Mutations at an antibody interface with a DUF6894 domain-containing protein

An arginine projects from a β-strand at one side of the binding site on this DUF6894 domain-containing protein from Rhizobiaceae. The binder is an antibody Fv, numbered sequentially along each chain. All structures and changes in binding described here are predicted by computation, and none is measured.

Target sequence: MPQRYFFHIRKHNHLQLDPEGVELPSHTAALEEAVEAARELLAVKVRNGEVVNGDQFEITDEKGQIIHVLPFRSVLRLKD

Starting Fv: VH: QVQLQQSGPELEKPGASVKISCKASGYTDTNYYMNWVKQSHGKSLEWIGLIDSETGRTSYNQKFRGKATLTVDKSSSTAYMDLLSLTSEDSAVYFCARSDIGETDFAYWGSGTPVTVSS VL: DIELTQSPAIMSASPGEKVTMTCSASSSVSYVHWYQQKSGTSPKRWIYDTSNLDSGVPGRFSGSGSGNSYSLTISSVEAEDDATYYCQQTLEFPYTFGSGTKVEIK

This is the structural model for those sequences.
């Protein structure tokens, strides 16, 4: 059954709220959406020559319960 | 260096409640997740849930919904866990463990609070 | 829930031996974390994000793996390595731990 998920961005010293949210069919779909969104946000930072920081998604349901914590960095495949 | 100091051992009767504290000391940011972990008989580790130190938002392992309640007092840098309606199955050592923003590992662990529920 | 199966549950080793323990996930995870716990103490972060050693962890420790299969290796065990090692997944809630591998040094 679809639910509304909110993709808040937790920055080092504040939380950037997602006031609208997205209706998605499951927690798994919300995680997949977050991974794609994180990749897109990081791609913009890379294109602009900006520092890849320690931001993350804090994904909540309509009741404000945290259902995922996803560091943006965790969606990168980097090896030395 | 962040240190997590937990309240001391508890001996309680069935049906009672207990409140365990976890106070952060040393240099610390105000933004983190405090996780809580149950360790039964010195073996299995079970994640109880976490609380966002800034907003008080929580996530609970469904197994512990209705059993545990997590709160945080930002002004004292202290996290709390209430355990309700104690039974002998709640006898364990309970740890607080901190995850920093941008990480998911448990970087800092408290000293542990033994809880013993007698008959 | 993602189940983590650790193997072996208990192992014995003599100083200088190489030991390897495994952590097998019931579904693919992106990384695992490892914690060391000595008897009567709190767990300590040991290896995070699969392969990063925490500060102060001896270089004889290493972590590796991907997908469903992860391992912790001690290249040459020492008496101080006598402990239980737990793996953990944090890909999705609830976070879960393996049942541990107890390493006994003779």
């Amino acid at each position: 059954m679809p639910q509304r998920y909110f993709f808040h961005i937790r920055k080092h010293n504040h939380l950037q709220l997602d006031p609208e949210g997205v209706e998605l069919p499951s927690h798994t779909a919300a995680l997949e959406e977050a991974v794609e969104a994180a990749r897109e946000l990081l791609a913009v930072k890379v294109r602009n020559g900006e520092v890849v920081n320690g931001d993350q998604f804090e994904i909540t349901d309509e009741k404000g319960q945290i259902i995922h914590v996803l560091p943006f960095r965790s969606v990168l495949r980097l090896k030395d | 260096q962040v240190q997590l100091q937990q309240s001391g051992p508890e001996l309680e009767k069935p049906g009672a409640s207990v409140k365990i504290s976890c106070k952060a000391s040393g240099y610390t940011d105000t933004n983190y997740y405090m996780n809580w972990v149950k360790q039964s008989h010195g073996k299995s580790l079970e994640w109880i849930g976490l609380i966002d130190s800034e907003t008080g938002r929580t996530s609970y392992n469904q197994k512990f919904r209705g059993k545990a309640t997590l709160t945080v007092d930002k002004s004292s840098s202290t996290a709390y866990m209430d355990l309700l309606s104690l039974t002998s199955e709640d006898s364990a050592v309970y740890f607080c463990a901190r995850s920093d923003i941008g990480e998911t590992d448990f970087a800092y662990w408290g000293s542990g609070t033994p809880v013993t529920v007698s008959s | 829930d993602i189940e983590l199966t650790q193997s072996p549950a208990i192992m014995s080793a003599s100083p200088g031996e190489k030991v390897t323990m495994t952590c097998s996930a019931s579904s693919s995870v992106s990384y695992v974390h490892w914690y060391q716990q000595k008897s009567g103490t709190s767990p300590k972060r040991w290896i995070y994000d699969t392969s990063n050693l925490d500060s102060g962890v001896p270089g004889r420790f290493s972590g590796s793996g991907s997908g469903n299969s992860y391992s912790l290796t001690i290249s040459s065990v020492e008496a101080e390595d006598d402990a239980t090692y737990y793996c953990q997944q944090t890909l999705e809630f609830p976070y879960t731990f393996g049942s541990g591998t107890k390493v006994e040094i003779k």

The arginine, target R10, initially forms salt bridges with heavy-chain D52 and E54. Heavy-chain Y33 hydrogen-bonds to target Q56 and E58, while light-chain F93 lies along target I66, I67 and H68. Each mutant is made from and compared with the current lead, initially the starting Fv.

(1) Four heavy-chain mutations, L to Y at position 50, D to Y at 52, I to V at 101 and G to R at 102, are predicted to diminish binding greatly. The mutant cannot be placed reliably, so its contacts are unknown. It removes the D52 salt bridge to target R10 and adds bulk at three positions, but no single cause can be identified.

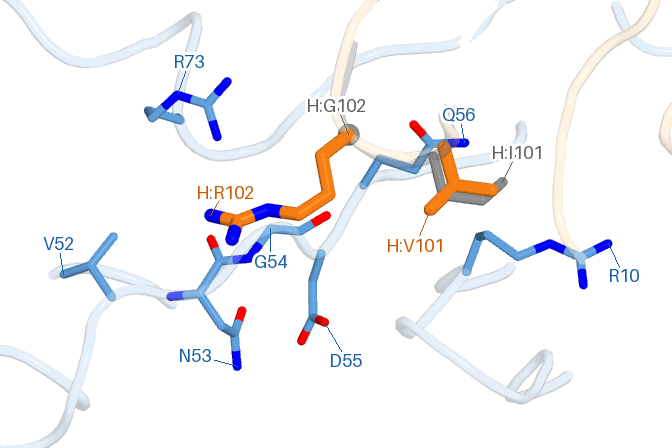
Heavy-chain G102R and I101V overlaid on the lead's pose near target R10, G54 and Q56, with old side chains gray, new ones orange and target residues blue. The close-ups each come from a single predicted structure, whose polar contacts are dashed; the description keeps to bonds found in a majority of the models.

(2) E to D at heavy-chain position 54, in CDR-H2, is predicted to boost binding. The shorter acid keeps both the salt bridge and the packing with target R10. Heavy-chain R57 trades its salt bridge to target E58 for a hydrogen bond to H8, and heavy-chain N31 and I101 gain contacts with target H12 and K11, respectively. The benefit may come from this resettling. The mutant becomes the current lead.

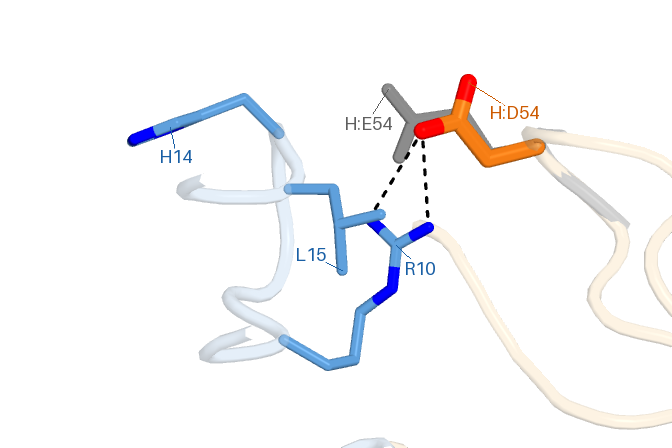
Heavy-chain E54D with target R10, H14 and L15.

(3) Heavy-chain L to M at position 50, S to D at 59 and G to K at 102, with light-chain L to V at 91, give a large predicted loss. No dependable complex emerges. In the lead, S59 hydrogen-bonds to the backbone of target I66, and the G102 backbone to target G54 and Q56. New charges might disturb either fit.

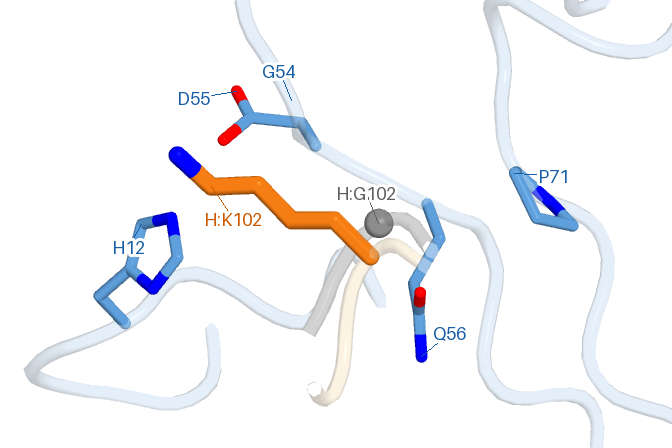
Heavy-chain G102K overlaid on the lead's pose beside target H12, G54 and Q56.

(4) With heavy-chain D to K at position 29, R to F at 57, G to N at 102 and E to Y at 103, the Fv is predicted to bind far more weakly. F57 still meets target I66 but cannot make the arginine's hydrogen bond to H8. N102 adds hydrogen bonds to target H12, D55 and R73, Y103 rests against R73, and position 29 stays out of contact. The contacts alone do not explain so large a loss.

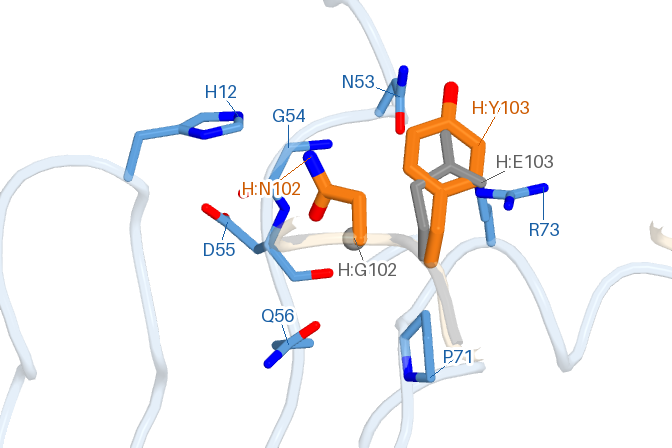
Heavy-chain G102N and E103Y with target H12, G54, D55, Q56 and R73.

(5) Heavy-chain D to S at position 29, Y to D at 33 and G to N at 102, plus light-chain F to D at 93, are predicted to be strongly deleterious. The binding mode is uncertain. Two interface aromatics become acids, plausibly costing packing on target I66 to V69 and bringing a like charge toward target E58.

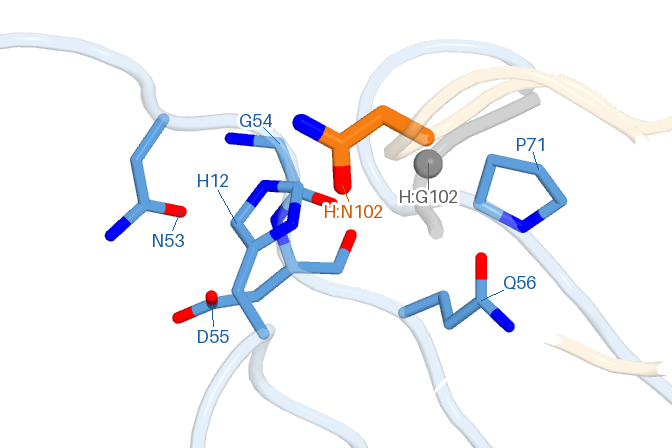
Heavy-chain G102N overlaid on the lead's pose near target H12, G54 and Q56.

(6) L to Y at light-chain position 91, in CDR-L3, is predicted to be neutral. The tyrosine reaches target L31 on a helix, while the leucine's backbone hydrogen bond to target H68 disappears. The two changes may offset each other, and the mutation is not retained here.

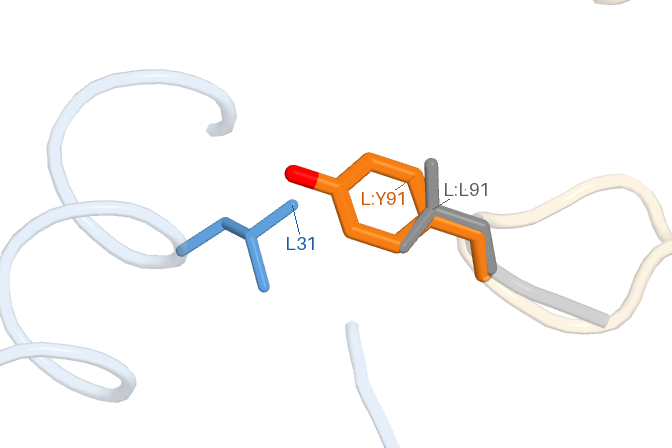
Light-chain L91Y beside target L31.

(7) Heavy-chain N to G at position 31, T to F at 58 and S to D at 59, together with light-chain F to W at 93, are predicted to weaken binding sharply. The model gives no trustworthy placement. The replaced side chains hydrogen-bond to target H12, Q65 and I66 or, for F93, cover I66 to H68, so several attachments are at risk together.

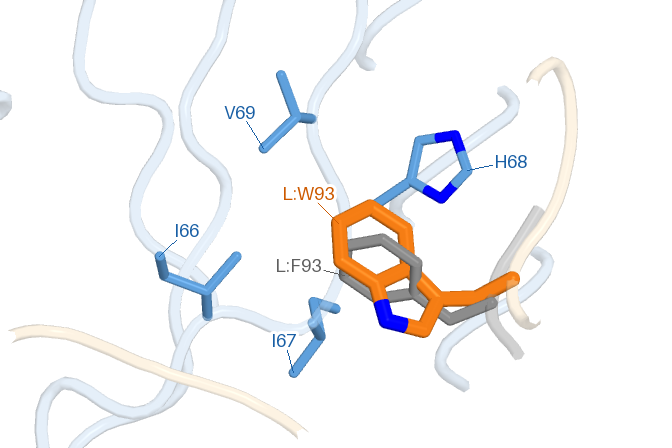
Light-chain F93W with target I66, I67, H68 and V69.

(8) Heavy-chain D to A at position 52, with light-chain S to L at 30, L to Y at 91 and Y to V at 95, yields a predicted gain. A52 gives up a salt bridge to target R10 but removes a negative charge near E58, and heavy-chain Y33 now hydrogen-bonds to R10. Light-chain L30 reaches target V75, where serine made no lasting contact, and Y91 settles against target L31, V35 and L70. V95 sits clear of the target, and heavy-chain N31 lets go of target H12.

Better coverage of the hydrophobic patch and reduced repulsion are both plausible causes. Since Y91 alone is predicted to be neutral, it appears to need its companions if it contributes. All four mutations enter the current lead.

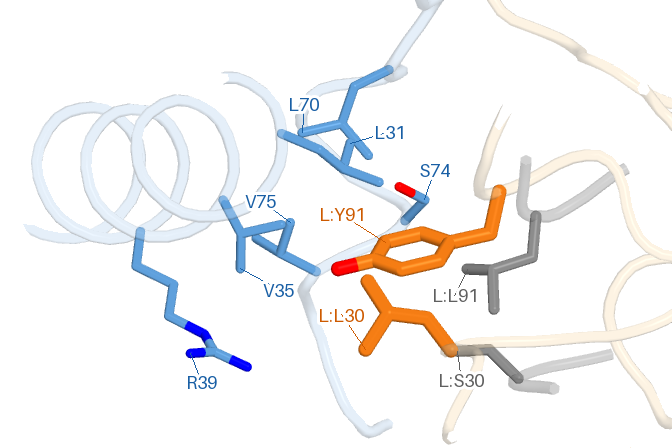
Light-chain L91Y and S30L with target L31, V35, L70 and V75.

(9) With G to L at heavy-chain position 102 and E to N at light-chain position 92, the Fv is predicted to bind more tightly. Glycine offered only backbone hydrogen bonds, whereas leucine lies against target R10, K11, H12, G54 and Q56 and keeps the backbone bond to R73. It probably buries the nonpolar portions of these largely polar residues. Light-chain N92 keeps contact with target L31 but not H68, and light-chain D49 gains a salt bridge to target R73. The mutations' separate effects are unknown, and both are carried forward.

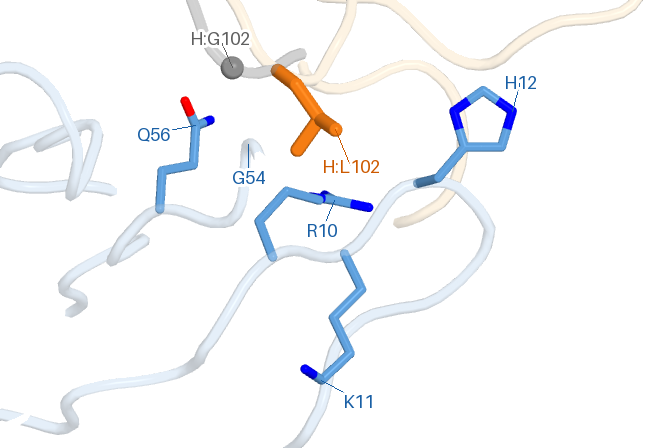
Heavy-chain G102L with target R10, K11, H12, G54 and Q56.

(10) Heavy-chain Y to D at position 33, T to P at 55, I to V at 101 and L to A at 102 are predicted to diminish binding severely. D33 replaces the hydrogen bonds to target Q56 and E58 with a like charge beside E58. In CDR-H3, V101 only grazes the target and A102 retains just target G54, while P55 in CDR-H2 is out of contact. Repulsion and lost packing probably outweigh the new hydrogen bonds to target R10 formed elsewhere.

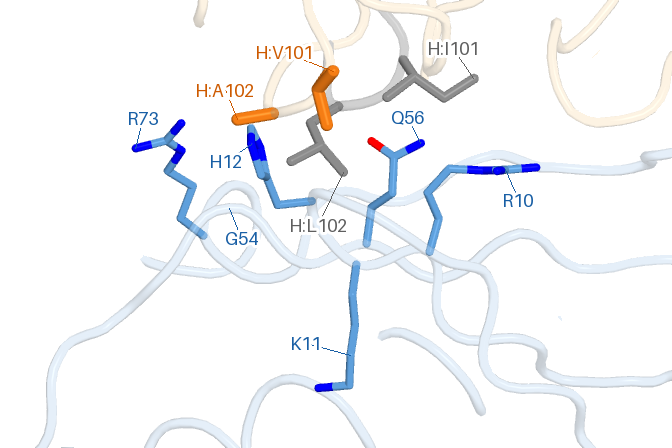
Heavy-chain L102A and I101V with target R10, K11, H12, G54 and Q56.

(11) Changing heavy-chain N to V at position 31, Y to I at 33, R to T at 57 and T to H at 58 brings a large predicted loss. I33 cannot hydrogen-bond to target Q56 or E58, and T57 no longer reaches target H8 or T60. H58 keeps the backbone pairing with target I66 but loses the hydrogen bond to Q65. A new contact between V31 and target N13 apparently does not compensate.

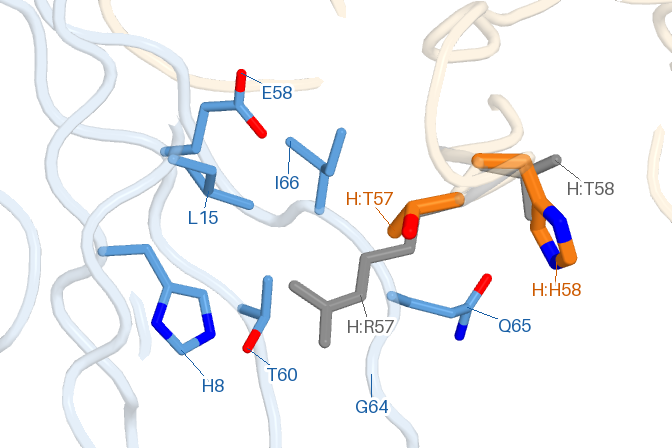
Heavy-chain R57T and T58H with target H8, T60, Q65 and I66.

(12) Y to F at heavy-chain position 33 and Y to S at light-chain position 91 are predicted to be highly deleterious. F33 preserves the ring's contact with target E58 and V69 but lacks the hydroxyl that bonds to Q56 and E58. S91 is too small to span target L31, V35 and L70, and light-chain L30 leaves target V75. Either tyrosine, or both, could account for the result.

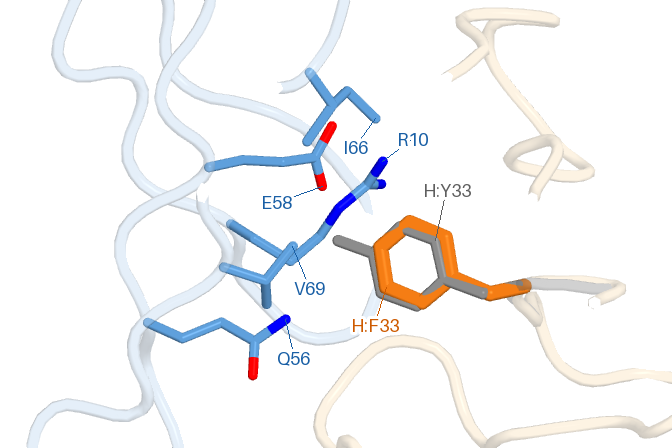
Heavy-chain Y33F with target Q56, E58, I66 and V69.

(13) L to D at heavy-chain position 50 is predicted to weaken binding drastically, leaving no reliable pose. The leucine only brushes target I66, so lost contact explains little. A charge at this probably sheltered position may be costly to bury or may unsettle the neighboring loops.

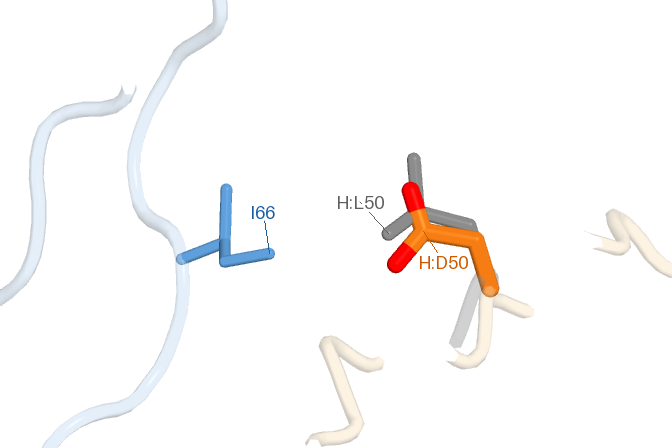
Heavy-chain L50D overlaid on the lead's pose beside target I66.

(14) The mutant with L to D at heavy-chain position 102 and F to I at light-chain position 93 is predicted to bind much more weakly. D102 makes only glancing contacts, despite the nearby basic residues of the target, suggesting that charge is no substitute for leucine's packing. I93 keeps target I67 but gives up H68 and V69, a plausible second cost.

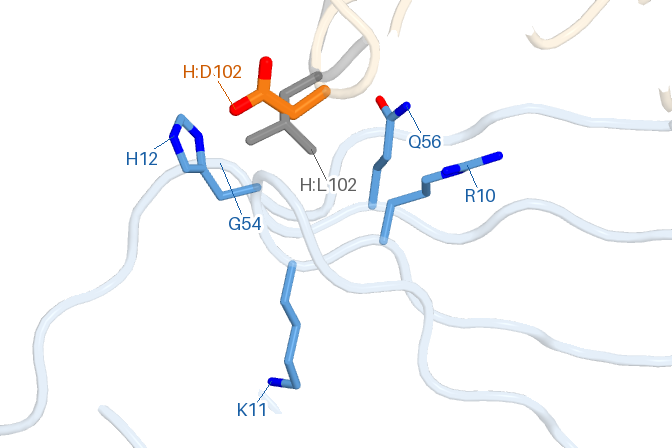
Heavy-chain L102D with target R10, K11, H12, G54 and Q56.

(15) Heavy-chain L to I at position 50 and T to Y at 58, with light-chain L to G at 30 and Y to D at 91, produce a steep predicted loss. I50 is out of contact, and Y58 touches target Q65 without hydrogen-bonding to it. G30 abandons target V75, while D91 exchanges the packing on target L31, V35 and L70 for a backbone hydrogen bond to H68. Uncovering the hydrophobic patch probably contributes.

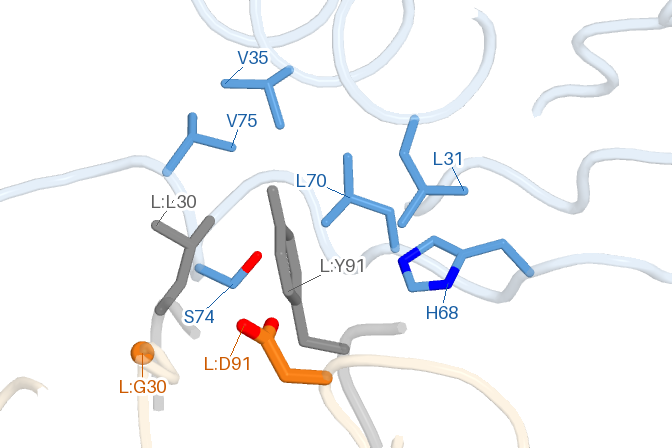
Light-chain Y91D and L30G with target L31, V35, H68, L70 and V75.

(16) Light-chain L to T at position 30 and Y to L at 91 are predicted to diminish binding greatly. T30 merely skims target S74, and L91 makes slight contact with target H68 and L70. Light-chain N92 and F93 also lose interactions with target L31 and H68, respectively. Because leucine and tyrosine at 91 are predicted to be equivalent in mutant 6, the loss may reflect position 30 or a dependence on the surrounding residues.

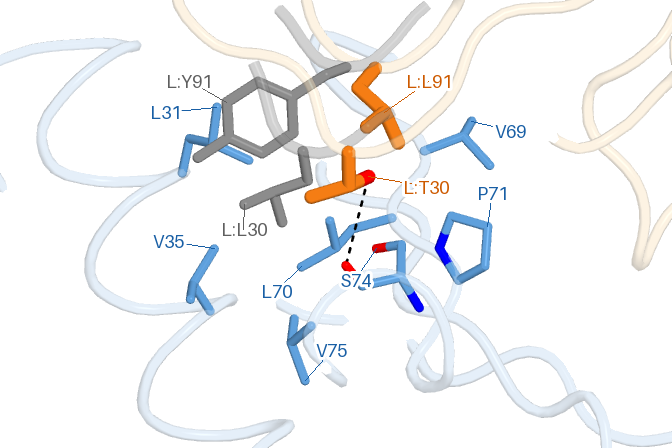
Light-chain Y91L and L30T with target L31, V35, L70, S74 and V75.

(17) Heavy-chain Y to S at position 33 and S to P at 59, with light-chain Y to G at 91 and F to P at 93, are predicted to weaken binding severely. The complex cannot be modeled with confidence. Three interface aromatics vanish, and the prolines may distort the segments that hydrogen-bond to target I66 and H68.

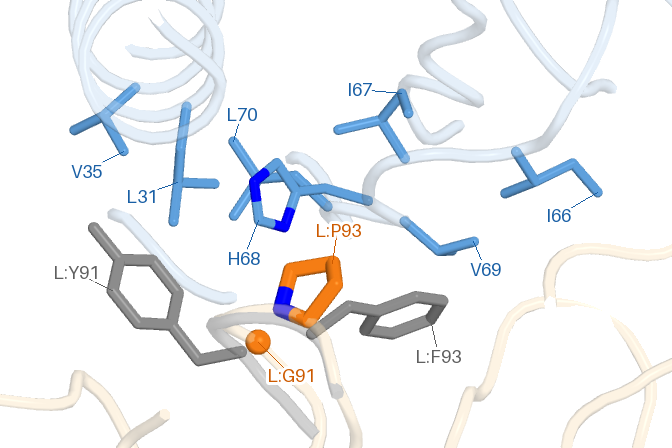
Light-chain Y91G and F93P overlaid on the lead's pose near target L31, V35 and I66 to L70.

The best design is mutant 9, which has a confidently modeled interface and is predicted to bind far more tightly than the starting Fv. It carries heavy-chain D52A, E54D and G102L and light-chain S30L, L91Y, E92N and Y95V.

Final Fv: VH: QVQLQQSGPELEKPGASVKISCKASGYTDTNYYMNWVKQSHGKSLEWIGLIASDTGRTSYNQKFRGKATLTVDKSSSTAYMDLLSLTSEDSAVYFCARSDILETDFAYWGSGTPVTVSS VL: DIELTQSPAIMSASPGEKVTMTCSASSSVLYVHWYQQKSGTSPKRWIYDTSNLDSGVPGRFSGSGSGNSYSLTISSVEAEDDATYYCQQTYNFPVTFGSGTKVEIK

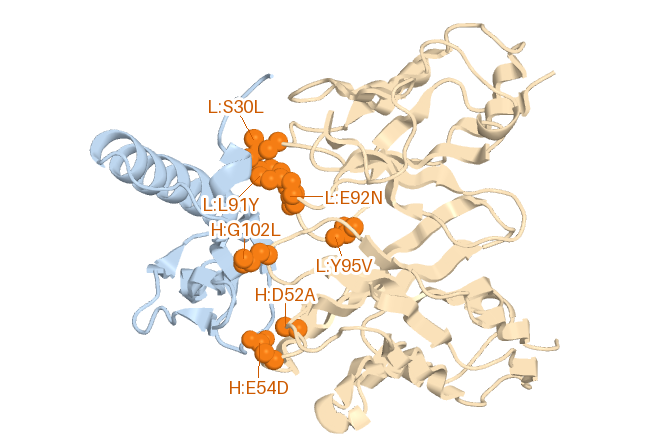
The final complex, with the target pale blue, the Fv pale orange and side chains that differ from the start as orange spheres.

The predictions favor a binder that combines a few well-placed polar groups with broad packing. On the heavy chain, aspartate at 54 pairs with target R10, and tyrosine at 33 hydrogen-bonds to target Q56 and E58. Heavy-chain R57, T58 and S59 hold target H8, Q65 and I66, while sizeable aliphatic side chains at 101 and 102 cover the surface around target R10 to H12 and Q56. Heavy-chain E103 and light-chain D49 balance target R73. On the light chain, leucine at 30 and tyrosine at 91 together cover target L31, V35, L70 and V75, and phenylalanine at 93 lies along target I67 to V69.

The predictions disfavor acids close to target E58, charge at heavy-chain 50 or 102, and smaller replacements for the interface aromatics and leucines. Only the benefit of D54, the cost of D50 and the neutrality of Y91 on its own come from single mutations. The other preferences are inferred from combinations.